# The interface between a minibinder and a GNAT family acetyltransferase

The target was a GNAT family acetyltransferase from Gammaproteobacteria, with the sequence: MSDQLTIKPVTANELDKLADMFNEYRQFYKQPSDVSAGREFLKQRLEQNQSKAFIAELDDQPVGFIHLYPGFSSVHLKPIWTMNDLYVRSIARRKGVGFALLDAAKQMALDTGAIVIQLSTLQRNIAAQQVYESKGYRRDKTFYHYNLPLKP

Its binding site combined several helices with a short stretch of strand and two arginine-bearing loops. The starting design was a helical minibinder of 75 residues: GDDELDAMIDDQTDQEISEVIFLMSTLYPSSDDDPEASAALDFLLDGGYEDRPEELRRSPEARAAYRAVLRRALS

The predicted pose of the binder on its target:
Amino acid sequence: MSDQLTIKPVTANELDKLADMFNEYRQFYKQPSDVSAGREFLKQRLEQNQSKAFIAELDDQPVGFIHLYPGFSSVHLKPIWTMNDLYVRSIARRKGVGFALLDAAKQMALDTGAIVIQLSTLQRNIAAQQVYESKGYRRDKTFYHYNLPLKP
Amino acid sequence: GDDELDAMIDDQTDQEISEVIFLMSTLYPSSDDDPEASAALDFLLDGGYEDRPEELRRSPEARAAYRAVLRRALS
């Protein structure tokens, strides 16, 4: 039998499930495990409407999430979204979960009237860039991104 | 060719290799039409190589599988 895949927006009821997966995601990027710090961060972002997230479940078990930050284009007078975090648990990989999460994010962005979903990946990682391009993302060749460090 | 792909693998950091395996396995379902890349990706996941990229570089079998994954990603 096929597993039942469900994608749903994160509300307060999903926060604990999201926090657990967010902690796994951060550890994949070599951060120390700290579920309570991640949970508090996510709670603040979601309660203040500073982010949107979706959880994927297979047979009612959480298996992935996507997390986006809102923004705006002053030139176009329209919202934009940054897809900041995408994660699928290893038991659920190769089952279309990642694409279903991206599709939910796309539909949310369209519903807000946004003109683009943006993401960043390492300049050195050509293969990762090609994966995103295969899914319809196009590299921005127009602008550089500049940073002013605010913490030594 | 394989020589170019091996040069890429030798130039990648551990995190870059892990990220490619993660992204391919997250976004490409098992029903993808590239059977060589699909089998290679399943081999890498079964071995947990997204968490052990240093071992991947030293294993001829894992390196060969990763070459197939890179070839698919770059096509």

The binder's second helix lay across the site, touching target Phe28, the strand from Leu86 to Val88, and the helices carrying Gly98 and Ala127. The binder's third helix and nearby loops met target Arg93 and Arg94, while its fifth helix reached target Ile126 and Ala127.

All structures and binding outcomes were predictions from a modelled interface, not measurements. Each candidate carried mutations in the binder and was compared with the parent sequence, meaning the best design up to that point.

## The binder's loops beside target Arg93 and Arg94

With methionine in place of Glu50, predicted binding was essentially unaffected. This loop glutamate had formed a salt bridge with target Arg93, whereas methionine rested against both that arginine and target Phe28. Nonpolar contact may have compensated for the lost charge pair. The mutation was not kept.

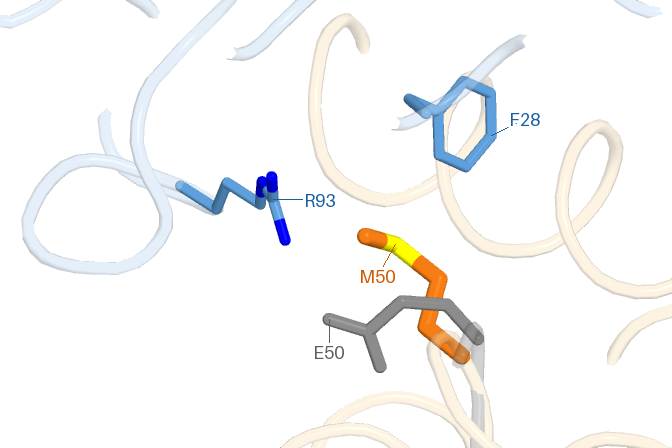
Methionine (orange) in place of binder Glu50 (gray), with target Phe28 and Arg93 in blue. Each close-up shows one of several predicted models, with close polar atoms joined by dashes; the discussion ignores those that don't recur across predictions.

Under the substitution of glutamate in place of Ser30, computed affinity held roughly steady. This loop position bonded to target Arg94 backbone to backbone, which either residue could do. Glutamate added side-chain contact with the arginine, but binder Gln15 lost its hydrogen bond to the backbone of target Phe28. The parent sequence stood.

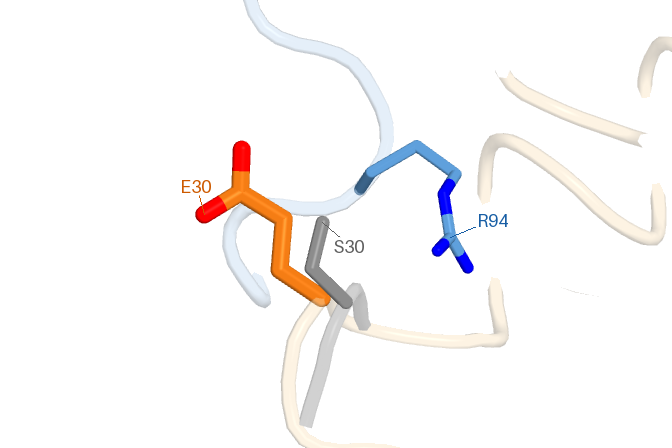
Glutamate in place of binder Ser30, beside target Arg94.

## The second helix and its neighbours

In the next candidate, tryptophan in place of Ser18 and tyrosine in place of Leu74 lowered predicted binding. Tryptophan, on the second helix, still touched only target Phe28, while tyrosine, on the fifth, extended from target Ile126 to Ala127 and Gln130. Binder Gln15 and Phe22 both lost contact with target Phe28, suggesting that the added bulk unsettled existing interactions. Neither mutation was retained.

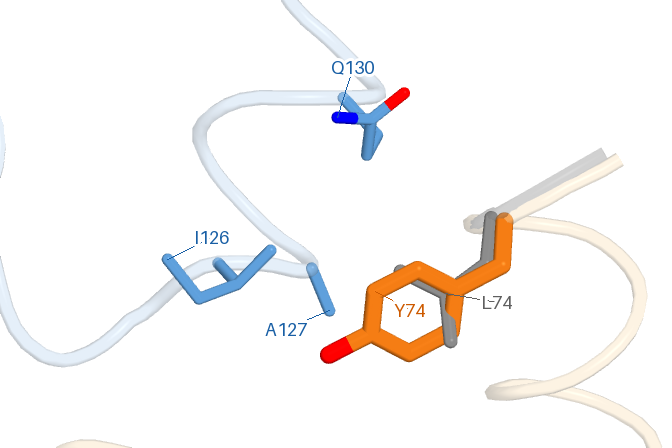
Tyrosine in place of binder Leu74, with target Ile126, Ala127 and Gln130.

Relative to the parent sequence, glutamine in place of Leu23 and aspartate in place of Ser30 made the modelled interaction neither stronger nor weaker. The polar glutamine, midway along the second helix, kept contact with target Ala128 but gave up Tyr132. Aspartate preserved the backbone bond to target Arg94 and also leaned against that residue. Gains and losses apparently balanced, and the pair was set aside.

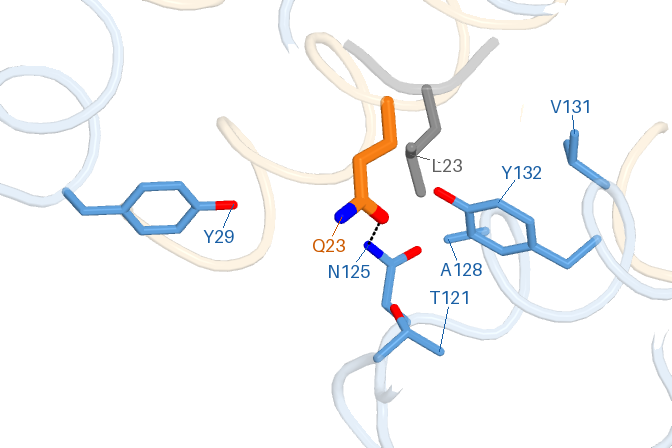
Glutamine in place of binder Leu23, among target residues including Ala128, Val131 and Tyr132.

As for tyrosine in place of Thr26 and methionine in place of Asp42, predicted binding suffered. The tyrosine kept threonine's contacts and also reached target Tyr87 and Arg93. On the third helix, methionine reduced a salt bridge with target Arg94 to simple packing. Crowding by the ring or loss of the charge pair could have been responsible, and both mutations were dropped.

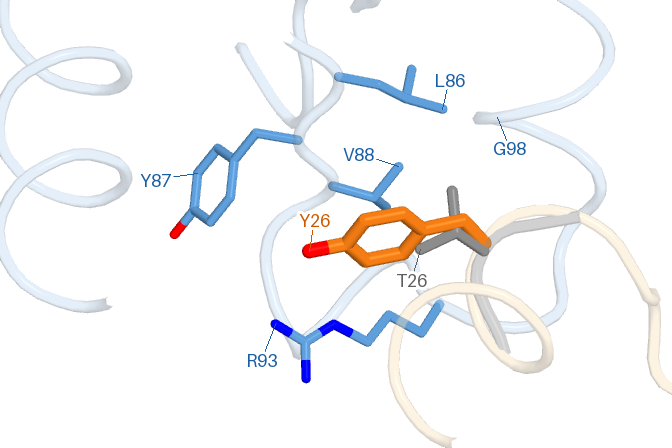
Tyrosine in place of binder Thr26, with target Leu86, Tyr87, Val88, Arg93 and Gly98.

With leucine in place of Glu19 and serine in place of Thr26, computed affinity went up. Both lay on the second helix, where position 19 only grazed the target before and after. Serine, lacking threonine's methyl group, released target Leu86 but kept the contact with Val88 and the backbone bond to Gly98. Binder Ser25 gained a hydrogen bond to target Arg93, perhaps because the helix settled differently. Neither mutation could be credited alone, and this candidate became the parent sequence.

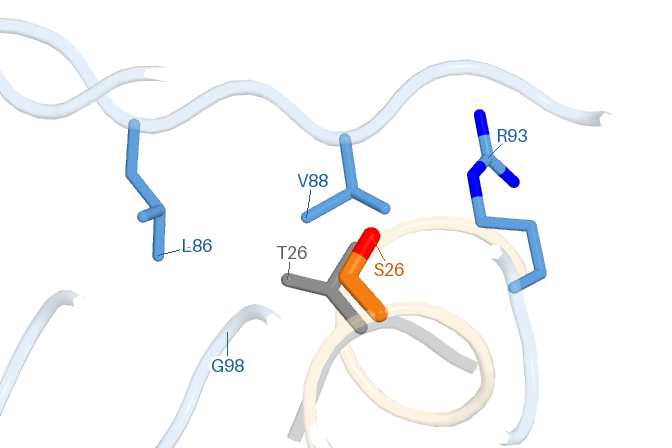
Serine in place of binder Thr26, with target Leu86, Val88, Arg93 and Gly98.

Here valine in place of Ser25 and glutamate in place of Ser26 lowered expected binding. Valine had no hydroxyl to offer target Arg93, and the backbone bond from position 25 to target Arg94 also disappeared. Glutamate bonded to the backbone of target Arg94 and Gly98, but placing a charge against the nonpolar Val88 may have been costly. Both serines stayed.

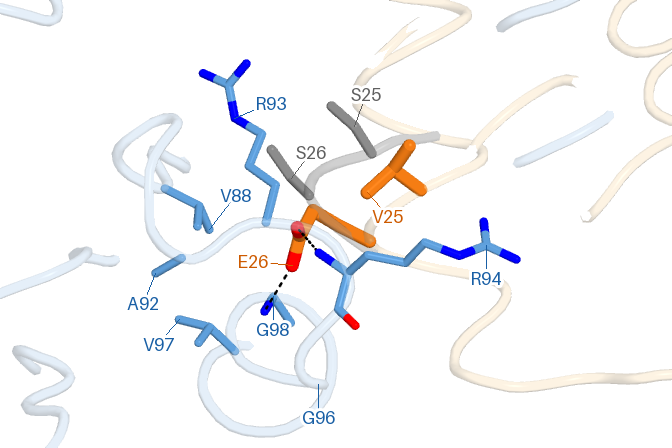
Valine in place of binder Ser25 and glutamate in place of Ser26, near target Val88, Arg93, Arg94 and Gly98.

Compared with the parent sequence, tyrosine in place of both Val20 and Ser38 made the predicted interaction far weaker. Val20 had sat against target Ala127, and Ser38, on the third helix, had hydrogen-bonded to target Arg94. Either position may have lacked room for a ring, but the complex could not be modelled reliably enough to tell. The candidate was discarded.

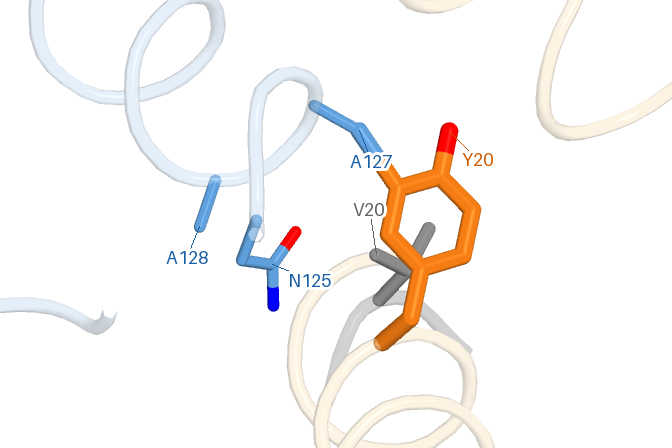
Tyrosine in place of binder Val20, with target Asn125, Ala127 and Ala128.

## The target's strand and the adjoining loop

In the case of aspartate in place of Ser26 and tyrosine in place of Glu50, predicted binding suffered severely. Ser26 had touched target Val88, while Glu50 had paired with target Arg93 and lain against target Phe28. No dependable arrangement of the two proteins emerged, so it remained an inference that adding a charge beside the strand while removing a salt bridge was to blame. The parent sequence was unchanged.

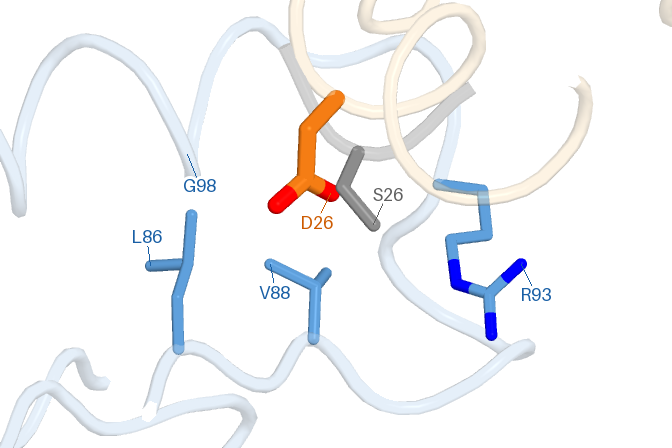
Aspartate in place of binder Ser26, overlaid on the earlier design's pose, with target Leu86, Val88, Arg93 and Gly98.

Under a single mutation, tyrosine in place of Glu50, computed affinity went down. The ring touched target Phe28 and Arg93 but could not form the salt bridge, and binder Ser25 lost its hydrogen bond to that arginine. Because methionine had earlier been tolerated, the ring's shape probably mattered beyond the loss of charge. The milder decline also implied that Asp26 had contributed to the preceding result. Glu50 was retained.

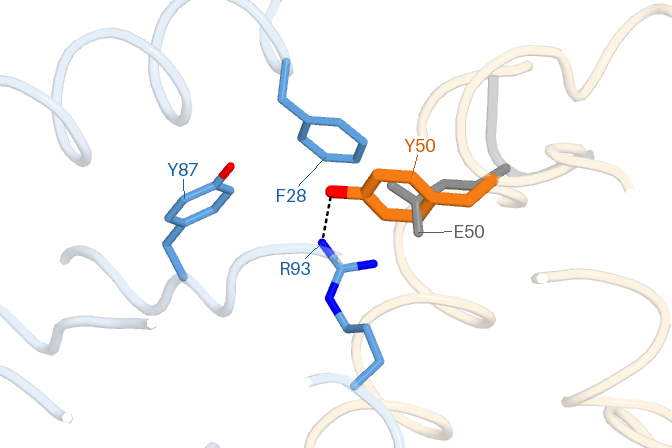
Tyrosine in place of binder Glu50, with target Phe28, Tyr87 and Arg93.

Glutamine in place of both Ser25 and Pro29 sharply lowered predicted binding. Ser25 had bonded to target Arg93 and Arg94, and Pro29, in the loop after the second helix, had bonded through its backbone to Arg94 and touched target Lys95. Longer, more flexible residues may have disturbed this close fit, although there was no trustworthy structure to inspect. Neither was carried forward.

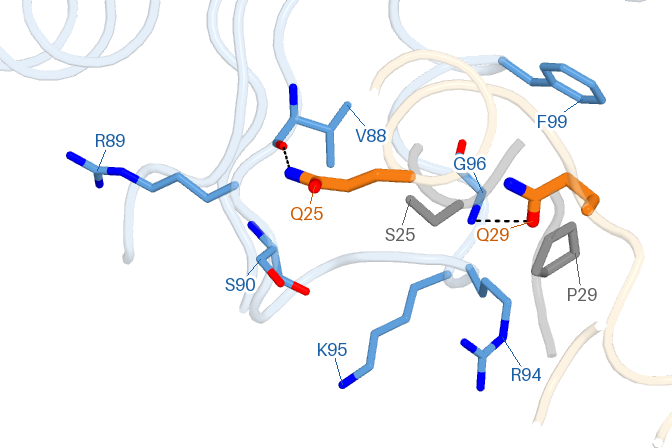
Glutamine in place of binder Ser25 and Pro29, near target Val88, Arg94, Lys95 and Gly96.

Relative to the parent sequence, proline in place of Phe22 and glutamate in place of Ser38 made the modelled interaction much weaker. Phe22 had spanned target Phe28, Tyr87 and Arg93, and Ser38 had bonded to target Arg94. The binder could no longer be placed with confidence. Proline would remove the aromatic surface and probably distort the second helix, though its effect was not separated from that of glutamate. The pair was rejected.

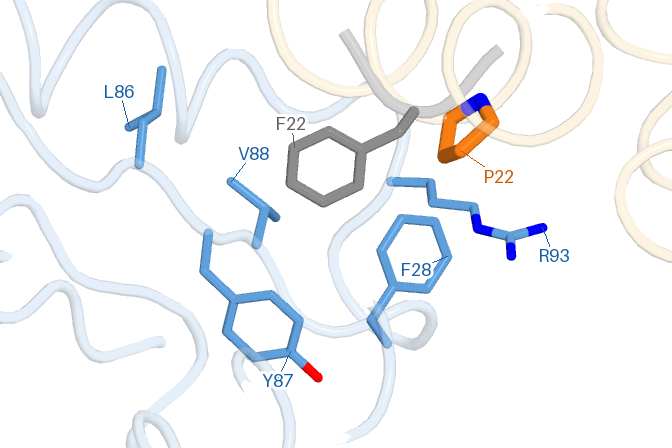
Proline in place of binder Phe22, with target Phe28, Leu86, Tyr87, Val88 and Arg93.

With leucine in place of Ser26 as the only mutation, predicted binding suffered. Leucine touched more of the target, covering Leu86, Tyr87, Val88 and Arg93, but the backbone hydrogen bond to target Gly98 was lost. A larger side chain apparently hindered the close approach of the helix end, and serine remained.

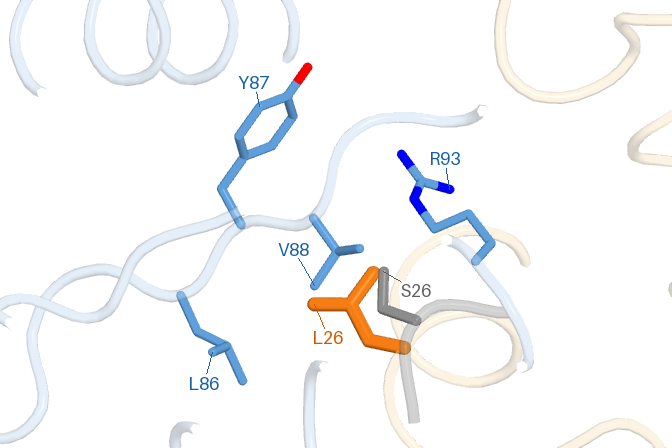
Leucine in place of binder Ser26, with target Leu86, Tyr87, Val88 and Arg93.

## The target's helices and the end of the binder's second helix

Under the substitution of phenylalanine in place of Leu27, computed affinity went up. In the parent sequence, this last residue of the second helix had rested only on target Gly98. The ring also reached target Leu86, Phe99, Leu102 and Val131, and so appeared to fill a hydrophobic pocket between the strand and two helices. Although binder Leu23 and Met24 lost their contacts with target Tyr132 and Val131, respectively, the candidate became the parent sequence.

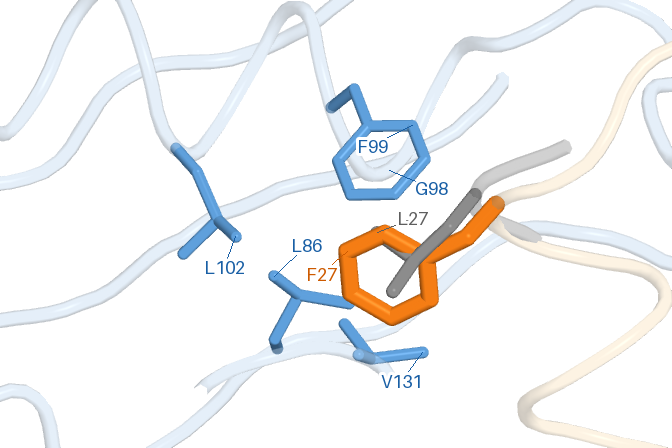
Phenylalanine in place of binder Leu27, with target Leu86, Gly98, Phe99, Leu102 and Val131.

Here glutamate in place of Leu19 and valine in place of Ala73 raised predicted binding. Leu19 had by then come to lie against target Phe28 and Tyr29. The restored glutamate kept those contacts and added hydrogen bonds to target Tyr29 and Asn125, which leucine's side chain could not make. On the fifth helix, valine settled against target Ile126 and Ala127, which alanine had only brushed. Either mutation could have supplied the gain, and both entered the parent sequence.

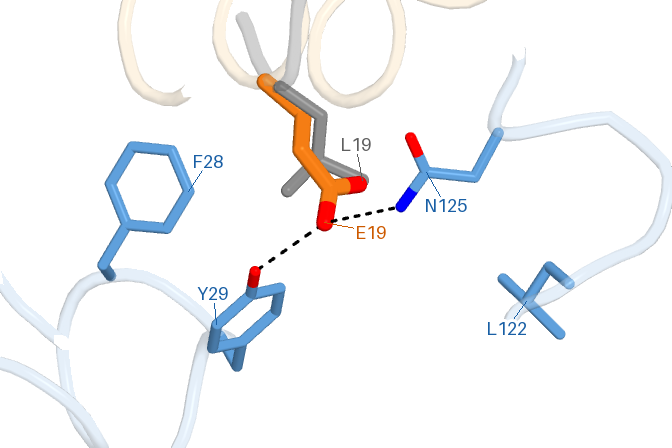
Glutamate in place of binder Leu19, with target Phe28, Tyr29, Leu122 and Asn125.

Against this parent sequence, tyrosine in place of both Ser25 and Pro29 made the expected interaction far weaker. Binder Tyr25 spread over target Val88, Arg89 and Ser90 but lost the hydrogen bond to Arg93, and binder Tyr29 lacked proline's backbone bond to target Arg94. Binder Phe22 also parted from target Arg93. The new contacts seemed a poor exchange for those with the arginine loop, and the candidate was dropped.

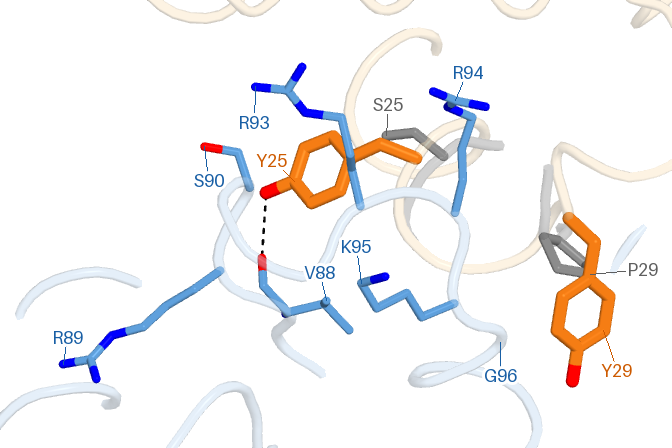
Tyrosine in place of binder Ser25 and Pro29, near target Val88 to Ser90 and Arg93 to Gly96.

As for threonine in place of Ser26 and leucine in place of Phe27, predicted binding suffered greatly. With these starting residues restored, threonine again touched target Leu86, while leucine reached target Gly98, Leu102 and Lys135 but missed Leu86, Phe99 and Val131. Binder Glu19 also lost its hold on target Phe28 and Tyr29, suggesting that the end of the helix influenced the fit two turns earlier. Ser26 and Phe27 were kept.

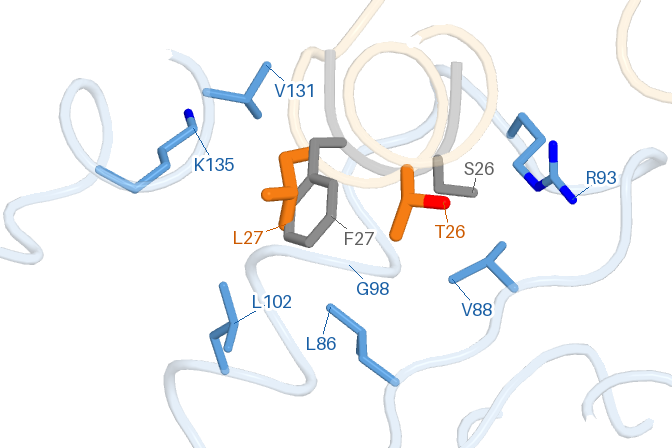
Threonine in place of binder Ser26 and leucine in place of Phe27, near target Leu86, Val88, Gly98, Leu102 and Lys135.

With glutamate in place of Phe27, computed affinity went down steeply. No credible bound structure was obtained, so the new contacts were unknown. Since the ring had lain among target Leu86, Phe99, Leu102 and Val131, the likely cause was lost hydrophobic packing together with the cost of burying a charge. The mutation was not adopted.

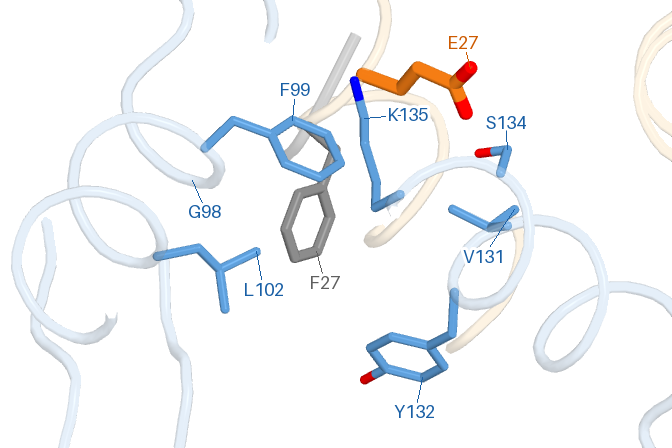
Glutamate in place of binder Phe27, among target residues including Gly98, Phe99, Leu102 and Val131.

## The interface as a whole

The best design carried serine in place of Thr26, phenylalanine in place of Leu27 and valine in place of Ala73, position 19 having returned to glutamate. It was predicted to bind far better than the starting design, and its interface was modelled with confidence.

Its sequence was: GDDELDAMIDDQTDQEISEVIFLMSSFYPSSDDDPEASAALDFLLDGGYEDRPEELRRSPEARAAYRAVLRRVLS

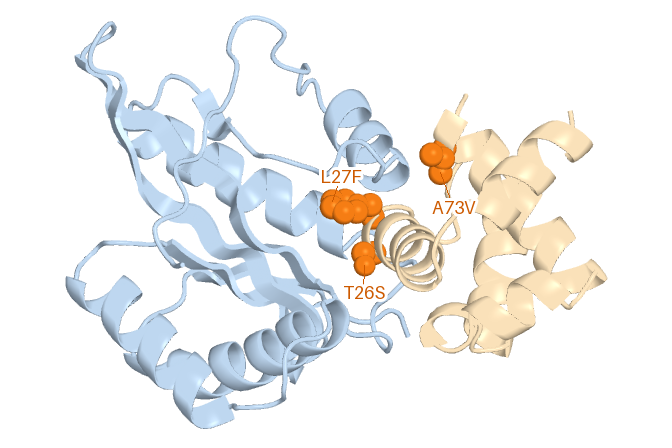
The final complex, with the target in pale blue, the binder in pale orange and the side chains that differ from the start as orange spheres.

The predictions favored an interface carried by the binder's second helix, ending in a small, uncharged residue at position 26 and a large hydrophobic one at 27. Serine at 26 fitted beside target Val88 while keeping the backbone bond to Gly98. Phenylalanine at 27 occupied the pocket lined by target Leu86, Phe99, Leu102 and Val131, and was the only improvement isolated by a single mutation. Earlier in that helix, Phe22 supplied an aromatic face for target Phe28, Tyr87 and Arg93, and Glu19 supplied hydrogen bonds to target Tyr29 and Asn125.

Around this core, the favored design held target Arg93 and Arg94 through binder Ser25 and Ser38, the backbone of residues 28 to 30, and the acidic Asp42 and Glu50, although methionine had been tolerated at 50. A modest hydrophobic residue at binder position 73 covered target Ile126 and Ala127, but it was tested only alongside Glu19.

The predictions argued most directly against a negative charge at binder position 27, bulk at 26 and tyrosine at 50. Paired mutations also cautioned, less certainly, against acids at 26, proline at 22 and larger residues at 20, 25, 29 and 38. Added bulk was favored where nonpolar target surface could receive it and the hydrogen bonds to the arginine loop and Gly98 survived.